Side-chain changes in a nanobody designed against a glycerol-3-phosphate responsive antiterminator

The starting design was a 117-residue nanobody set against a mostly helical surface of the glycerol-3-phosphate responsive antiterminator from a Clostridiaceae bacterium. All complex structures, and the binding effects inferred from them, were computed rather than measured.

Target sequence: MLNNEFMNQLNRSPVIFSMKDEQNFKRAVLSDYKILFFLFGDIATIADHISLAKQHGKIVFVHLDLINGMASHEAAVEFISKYTDADGVISTKPRLLRYAKKFDLLTILRIFMLDSMAFENGIYNIEHCEPDLVEILPGIATKSFALVREHCDLPLIAGGFIRNQKDMLDAISAGASAVSSTRFELHKVNKAIADSFDSKEEE

Starting binder sequence: QLQLVESGGGLVQAGGSLRLSCTASGSPIYMGWFRQGPGKEREFVAYISISDGDTYYADSVKGRFTISRDNAKNTLYLQMNSLKSEDTAVYYCAALYHYSGKLHFVWGKGTRVTVSS

Computed backbone of the complex, before any changes:
Amino acid sequence: MLNNEFMNQLNRSPVIFSMKDEQNFKRAVLSDYKILFFLFGDIATIADHISLAKQHGKIVFVHLDLINGMASHEAAVEFISKYTDADGVISTKPRLLRYAKKFDLLTILRIFMLDSMAFENGIYNIEHCEPDLVEILPGIATKSFALVREHCDLPLIAGGFIRNQKDMLDAISAGASAVSSTRFELHKVNKAIADSFDSKEEE
Amino acid sequence: QLQLVESGGGLVQAGGSLRLSCTASGSPIYMGWFRQGPGKEREFVAYISISDGDTYYADSVKGRFTISRDNAKNTLYLQMNSLKSEDTAVYYCAALYHYSGKLHFVWGKGTRVTVSS
């Protein structure tokens, strides 16, 4: 379940780094990024990777469907909960996210806005799994945010095709609370936000 | 509290130039311009990052419009050259702020630009 501490971190660091390989992970752990998405991994190593990220003060989500050696079953949720220090999980499958809420994991429902049927299925899944956050793909389909907002007040994450500051600003102006990107250089947005906040406090 | 005030709109002949101004209160992180033409949806024109000065333009205005900022006065400018009839729109200043622990996207009331042929 969302809490004020997590939401404060999301608002202060609204660019989430999405890691697709080991090289991404090694850069991200030592970076200014606060919130990390594991979009890769292996059952044999994921716990150690998560532990290292947590040691560096990161908030970590794991995409359940993308971890080698894990089936898309409730046992995967139990493994992440019992044997890793992950803060939450990402899935397109509402059944797994409903199950994850039993273990105090944060839940992100991933929705692909390909057509009106995908939109209707996405809204149905939001209502029936009650995720903590929703990630909408592609993140540049910004008209979809208003449509989703008509049906829920959850924090929205814009994912996919966020390549530069303009793509990020377009998503936020359309109602996203945060963006997820594989473009490492976008960490500078989080820095600019933090520096602006610090300047306000000095006044 | 947070206010964006546009000025500089008006009537101009095609091929002409016009400069829009936007005065912002507070300390924005990003500023930009949007526009809404007759019967159209609001569309992006340009952004500027306050921290590093990076600029971004819509393809339809690239090379003709220049976004810039006067740091001392917290004032945003849009220099519009080689104006075309399709540039006719209400132009809105916009800014991204971080305050009270949240991001706020703030809009001005707009200034009208009419390009006659």
């Amino acid at each position: 379940m969302l809490n004020n501490e997590f939401m404060n971190q999301l608002n202060r660091s609204p660019v989430i780094f999405s890691m697709k390989d080991e090289q991404n992970f090694k850069r991200a752990v030592l970076s200014d990024y606060k919130i990390l998405f594991f979009l890769f991994g292996d059952i044999a190593t994921i716990a150690d990777h998560i532990s290292l990220a947590k040691q560096h003060g990161k908030i970590v989500f794991v995409h359940l469907d993308l971890i080698n050696g894990m089936a898309s079953h409730e046992a995967a949720v139990e493994f992440i909960s019992k044997y890793t220090d992950a803060d939450g999980v990402i899935s397109t499958k509402p059944r797994l996210l409903r199950y994850a809420k039993k273990f105090d994991l944060l839940t992100i429902l991933r929705i692909f806005m390909l057509d009106s049927m995908a939109f209707e299925n996405g809204i149905y899944n939001i209502e029936h799994c009650e995720p903590d956050l929703v990630e909408i793909l592609p993140g540049i389909a910004t008209k979809s945010f208003a449509l989703v907002r008509e049906h829920c007040d959850l924090p929205l994450i814009a994912g996919g095709f966020i390549r530069n500051q303009k793509d990020m600003l377009d998503a936020i102006s359309a109602g996203a609370s945060a963006v997820s990107s594989t473009r490492f250089e976008l960490h500078k947005v989080n820095k600019a936000i933090a520096d602006s906040f610090d300047s306000k406090e000095e006044e | 509290q947070l206010q964006l005030v546009e000025s500089g709109g008006g009537l101009v002949q095609a091929g002409g130039s016009l400069r829009l101004s936007c005065t912002a209160s507070g300390s924005p992180i990003y500023m930009g311009w949007f526009r809404q033409g007759p019967g159209k949806e609001r569309e992006f024109v340009a952004y500027i990052s306050i921290s590093d000065g990076d600029t971004y333009y819509a393809d339809s205005v690239k090379g003709r419009f220049t976004i810039s900022r006067d740091n001392a006065k917290n004032t945003l400018y849009l220099q519009m050259n080689s104006l075309k009839s399709e540039d006719t729109a209400v132009y809105y200043c916009a800014a991204l702020y971080h305050y009270s622990g949240k991001l706020h996207f703030v809009w001005g009331k707009g200034t009208r630009v009419t390009v006659s042929s």

Numbering was sequential along each chain, with no antibody scheme. Binder Y30, F44, Y47 and Y56 gathered around target Q165, K166 and L169, with the tyrosines hydrogen-bonding to target Q165 or D170. Binder I29, H98 and L103 covered a patch formed by target I193, S196 and F197, while binder F105 rested on target S173. Salt bridges joined binder D52 and D54 to target K188, and binder E41 to target K143. This design was the first template, meaning the best sequence so far, to which changes were applied.

The complex formed with the binder bearing D54T and F105N was predicted to be far looser than with the template. No reliable binding orientation emerged. Threonine removed the charge that had paired with target K188, and asparagine replaced the ring lying on target S173, so either change could have contributed.

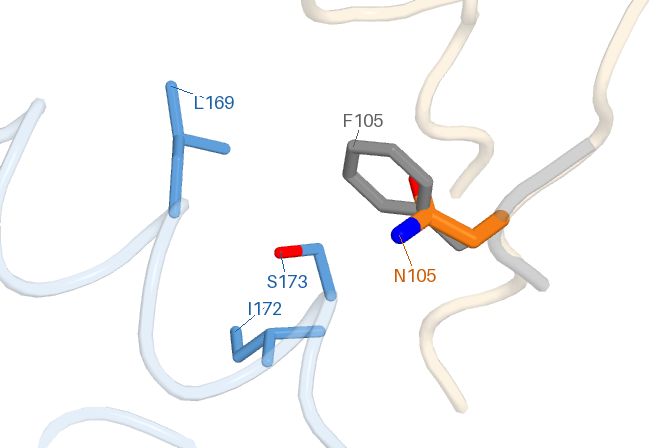
F105N overlaid on the template pose near target L169, I172 and S173, with the old side chain gray, the new one orange and target residues blue. These views use one predicted model apiece and draw its polar contacts as dashes; only those that persist from model to model count as bonds in the text.

Once Y47W and Y56I were in the sequence, predicted affinity was lower. Tryptophan kept contact with target L169 but gave up K166 and the hydrogen bond to D170. Isoleucine still met target Q165 and K166, without the bond to Q165. Binder Y30 also lost packing, and binder D52 its salt bridge. The two tyrosines may therefore have helped seat the wider interface.

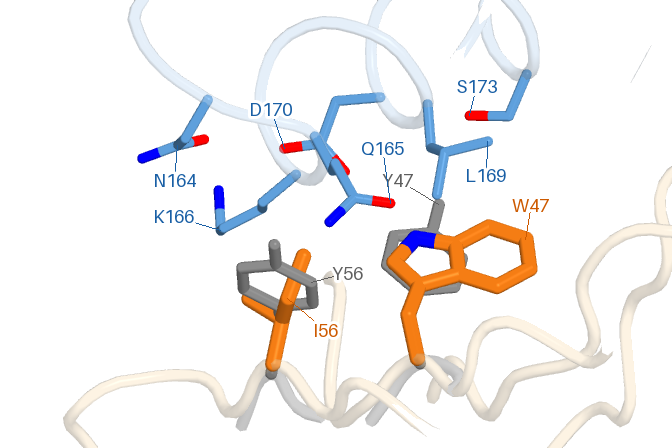
Y47W and Y56I beside target Q165, K166, L169 and D170.

The Y47M, H98Q and F105T variant looked like a much worse binder than the template in the models. It could not be placed with confidence, perhaps because it lacked the rings that had covered target L169, F197 and S173.

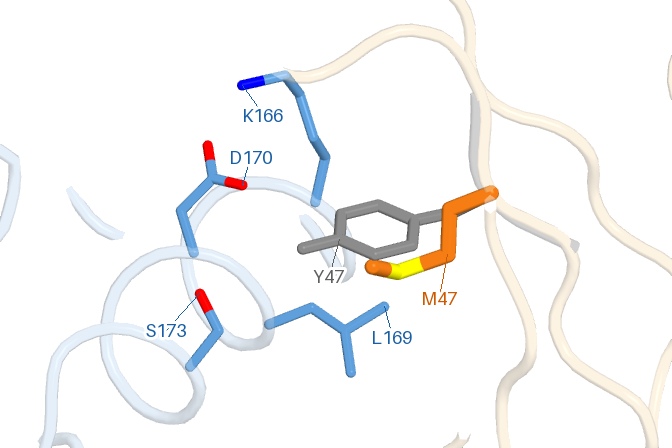
Y47M overlaid on the template pose near target K166, L169 and D170.

When the binder took on I29L and D52E, the computed result was a loss of binding. Leucine only grazed target I193 and S196, against which isoleucine had packed. Glutamate preserved the salt bridge to target K188, so keeping that charge pair was not enough.

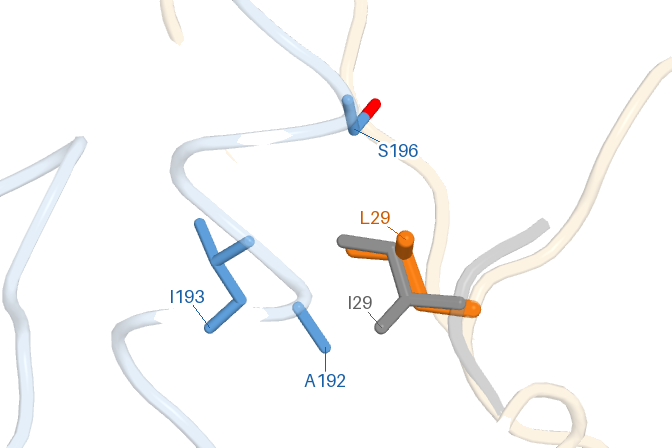
I29L beside target A192, I193 and S196.

With S49N, D52E and H98N, the modelled complex was looser than the template's. Binder position 49 still only brushed target Q165, and this time the glutamate held no lasting contact. Binder N98 kept the histidine's contact with target F197, reached K200 and hydrogen-bonded to S196, but these local gains did not carry the design.

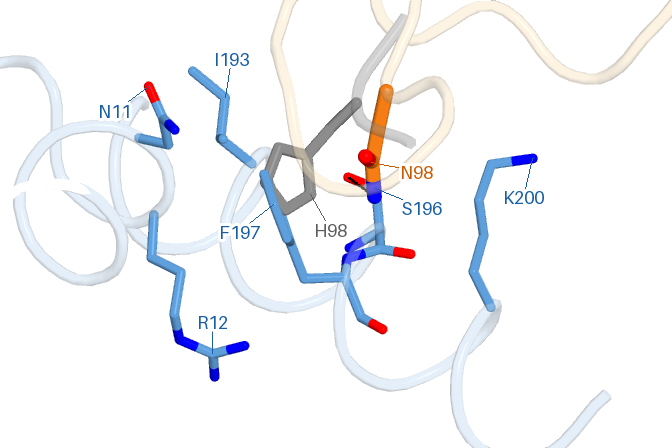
H98N among target S196, F197 and K200.

With only D52E and H98N in the sequence, expected affinity was far lower than the template's. These positions had touched target K188 and F197, but the variant had no dependable placement. Contacts could not explain why it fared worse without S49N.

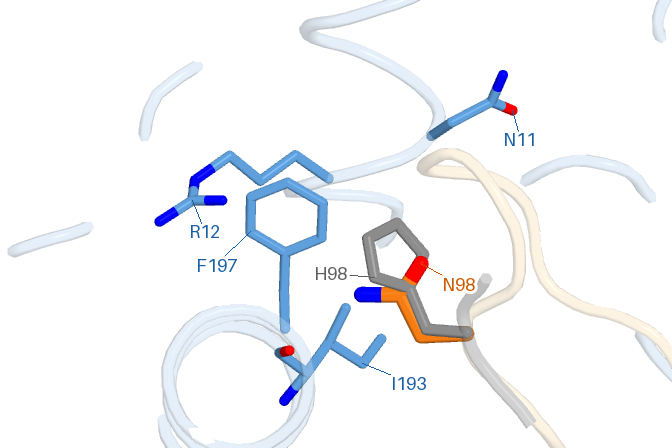
H98N overlaid on the template pose near target N11, I193 and F197.

The I29V and Y47L variant was predicted to be a much poorer binder, and its position on the target was uncertain. Valine offered less bulk toward target I193, while leucine had no hydroxyl for target D170. Both were plausible costs.

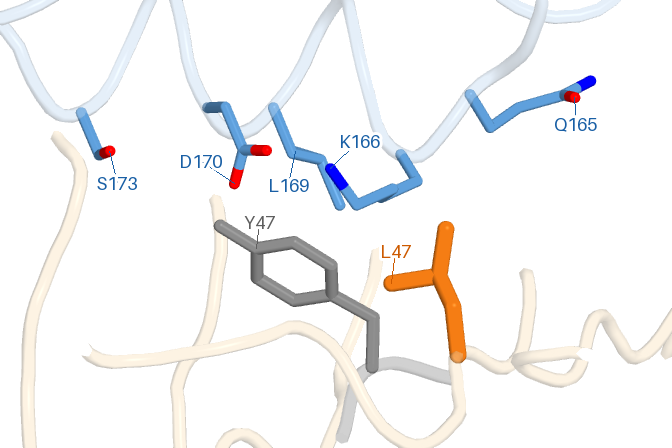
Y47L with target K166, L169 and D170.

Introducing G26F, S27Y and L96V brought a large predicted loss of binding, with no well-defined complex. Binder positions 26 and 27 had made no regular contact, and L96 had lightly touched target L169 and I172. Two bulky rings, one replacing a flexible glycine, may have distorted the binder loop leading to I29 and Y30.

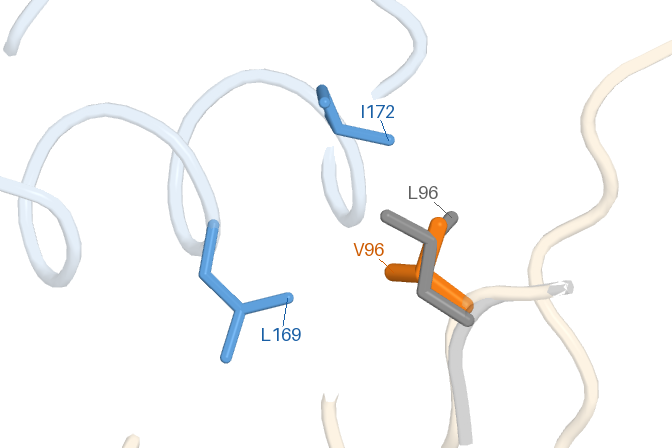
L96V with target L169 and I172.

The complex bearing Y47R and Y56F was computed to be far looser, and its geometry was unreliable. Arginine put a positive charge where tyrosine had lain against target K166, possibly causing repulsion. Phenylalanine kept the ring at position 56 but lacked the hydroxyl that had presumably bonded to target Q165.

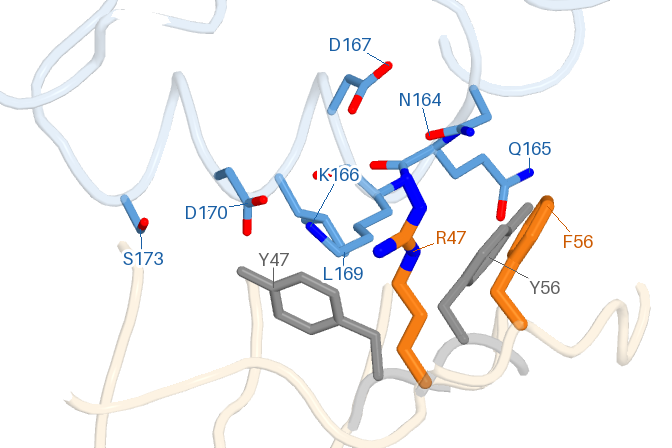
Y47R and Y56F with target Q165, K166, L169 and D170.

Once Y47M and D54Y were present, predicted affinity fell sharply and no trustworthy arrangement was found. The original side chains had hydrogen-bonded to target D170 and Q165, respectively. Every replacement of binder Y47 had accompanied a decline, which suggested a need for tyrosine, although it was never changed alone.

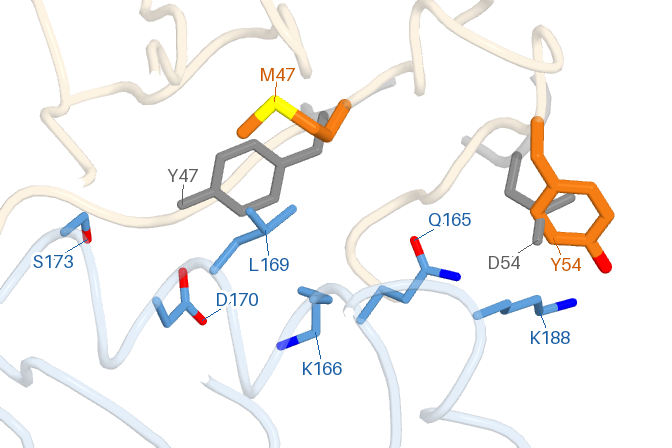
Y47M and D54Y with target Q165, K166, D170 and K188.

The I29L and H98N variant looked like a better binder than the template in the predictions. Leucine again made only glancing contact with target A192, I193 and S196. Asparagine retained target F197 and added K200 and a hydrogen bond to S196, a plausible source of the gain. Each change had earlier fared badly alongside D52E, implicating the longer glutamate in those declines. This design became the template.

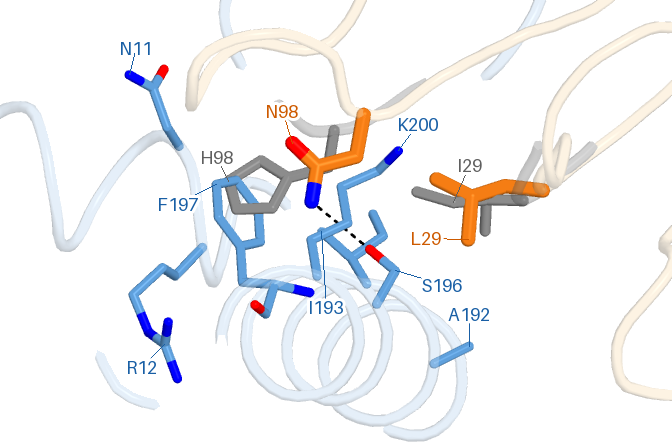
I29L and H98N beside target I193, S196, F197 and K200.

When the binder took on I50V, S51K and N98P, the result was a predicted improvement in binding. Position 50 stayed out of contact, and the lysine only skimmed target A192 and D195. Proline gave up the hydrogen bond but lay against target S196 and F197, while binder L29 settled onto S196. Close fit may thus have mattered more here than the bond. All three changes were carried forward.

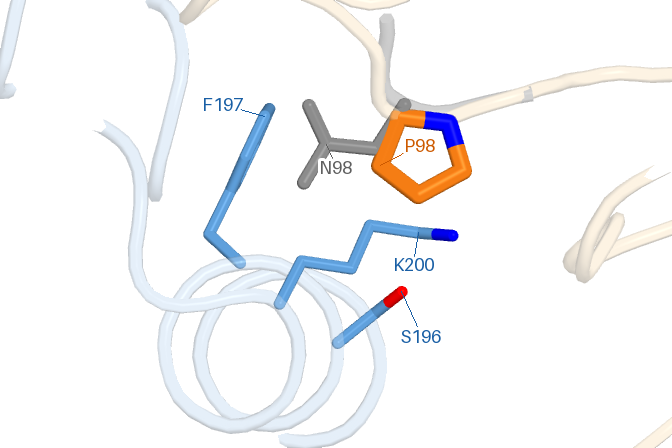
N98P beside target S196, F197 and K200.

The complex formed with S49N and K102L was expected to be far looser than with the new template, and it lacked a credible orientation. The serine had been marginally in contact with target Q165, and the lysine with target N11 and F197. Such light contacts did not explain so large a decline.

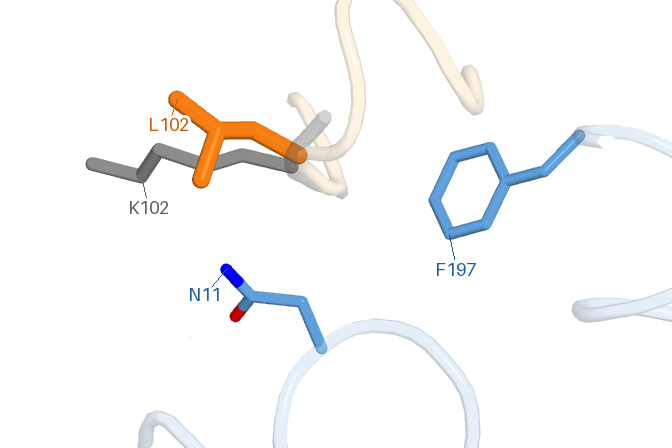
K102L with target N11 and F197.

Once Y97A and H104T were in the sequence, computed affinity was higher. Neither position engaged the target consistently before or after, so the smaller side chains probably acted by letting their loop resettle. Binder L103 took over from G101 in making a backbone hydrogen bond to target N11, and binder F105 gained contact with target I172. Both salt bridges to target K188 disappeared, suggesting that they were dispensable in this setting. The design became the template.

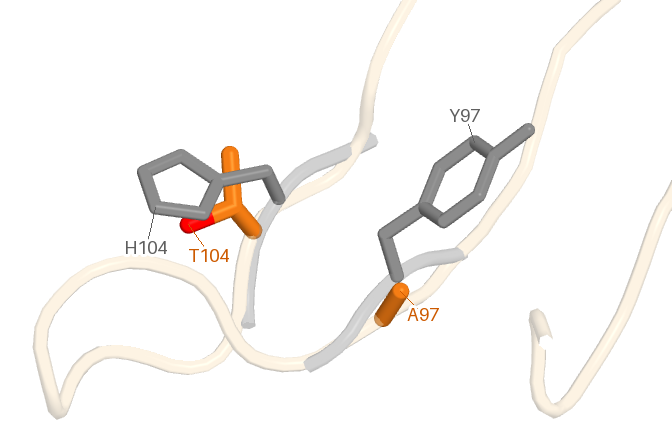
Y97A and H104T, with no target residue near enough to be drawn.

The Y30F, S49T and P98E variant was modelled as a far worse binder, with no convincing placement. Binder Y30 had hydrogen-bonded to target Q165 while lying across M168 and L169, and phenylalanine lacked its hydroxyl. Threonine added a branch near the same glutamine, and glutamate brought charge where proline had fitted against target S196, F197 and K200. The effects could not be separated.

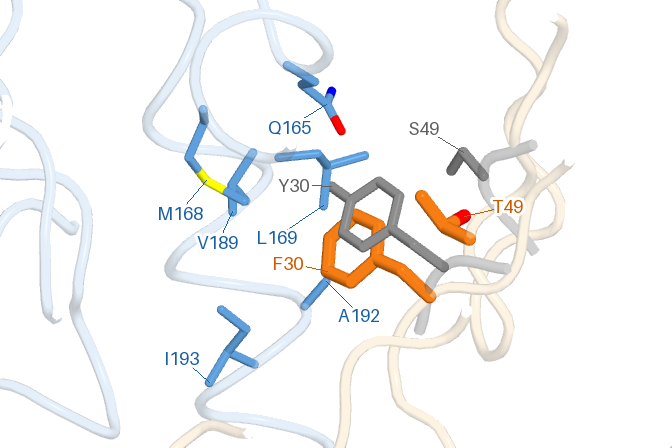
Y30F and S49T with target Q165, M168 and L169.

The best design overall carried I29L, I50V, S51K, Y97A, H98P and H104T relative to the start. It was predicted to bind far better than the starting design, through a confidently modelled interface.

Final binder sequence: QLQLVESGGGLVQAGGSLRLSCTASGSPLYMGWFRQGPGKEREFVAYISVKDGDTYYADSVKGRFTISRDNAKNTLYLQMNSLKSEDTAVYYCAALAPYSGKLTFVWGKGTRVTVSS

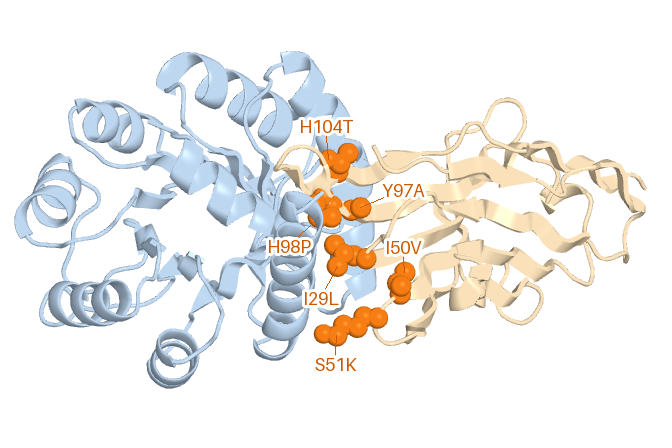
The whole final complex, with the target pale blue, the binder pale orange and side chains that differ from the start as orange spheres.

The predictions favored tyrosines at binder positions 30, 47 and 56, combining ring packing around target Q165, K166 and L169 with hydrogen bonds to Q165 or D170, supported by binder F44. Along target A192 to K200, they favored nonpolar side chains at binder positions 29 and 103 and a compact residue at 98, with proline in the best design. Binder L96 and F105 supplied hydrophobic cover for target I172 and S173, apparently helped by smaller neighbors at 97 and 104.

The predictions disfavored designs that replaced the interface tyrosines or F105, lengthened D52, enlarged S49, or placed aromatics at 26 and 27, glutamate at 98 or leucine at 102. Because changes always came in groups, these cautions were firmest where they recurred, above all at binder Y47.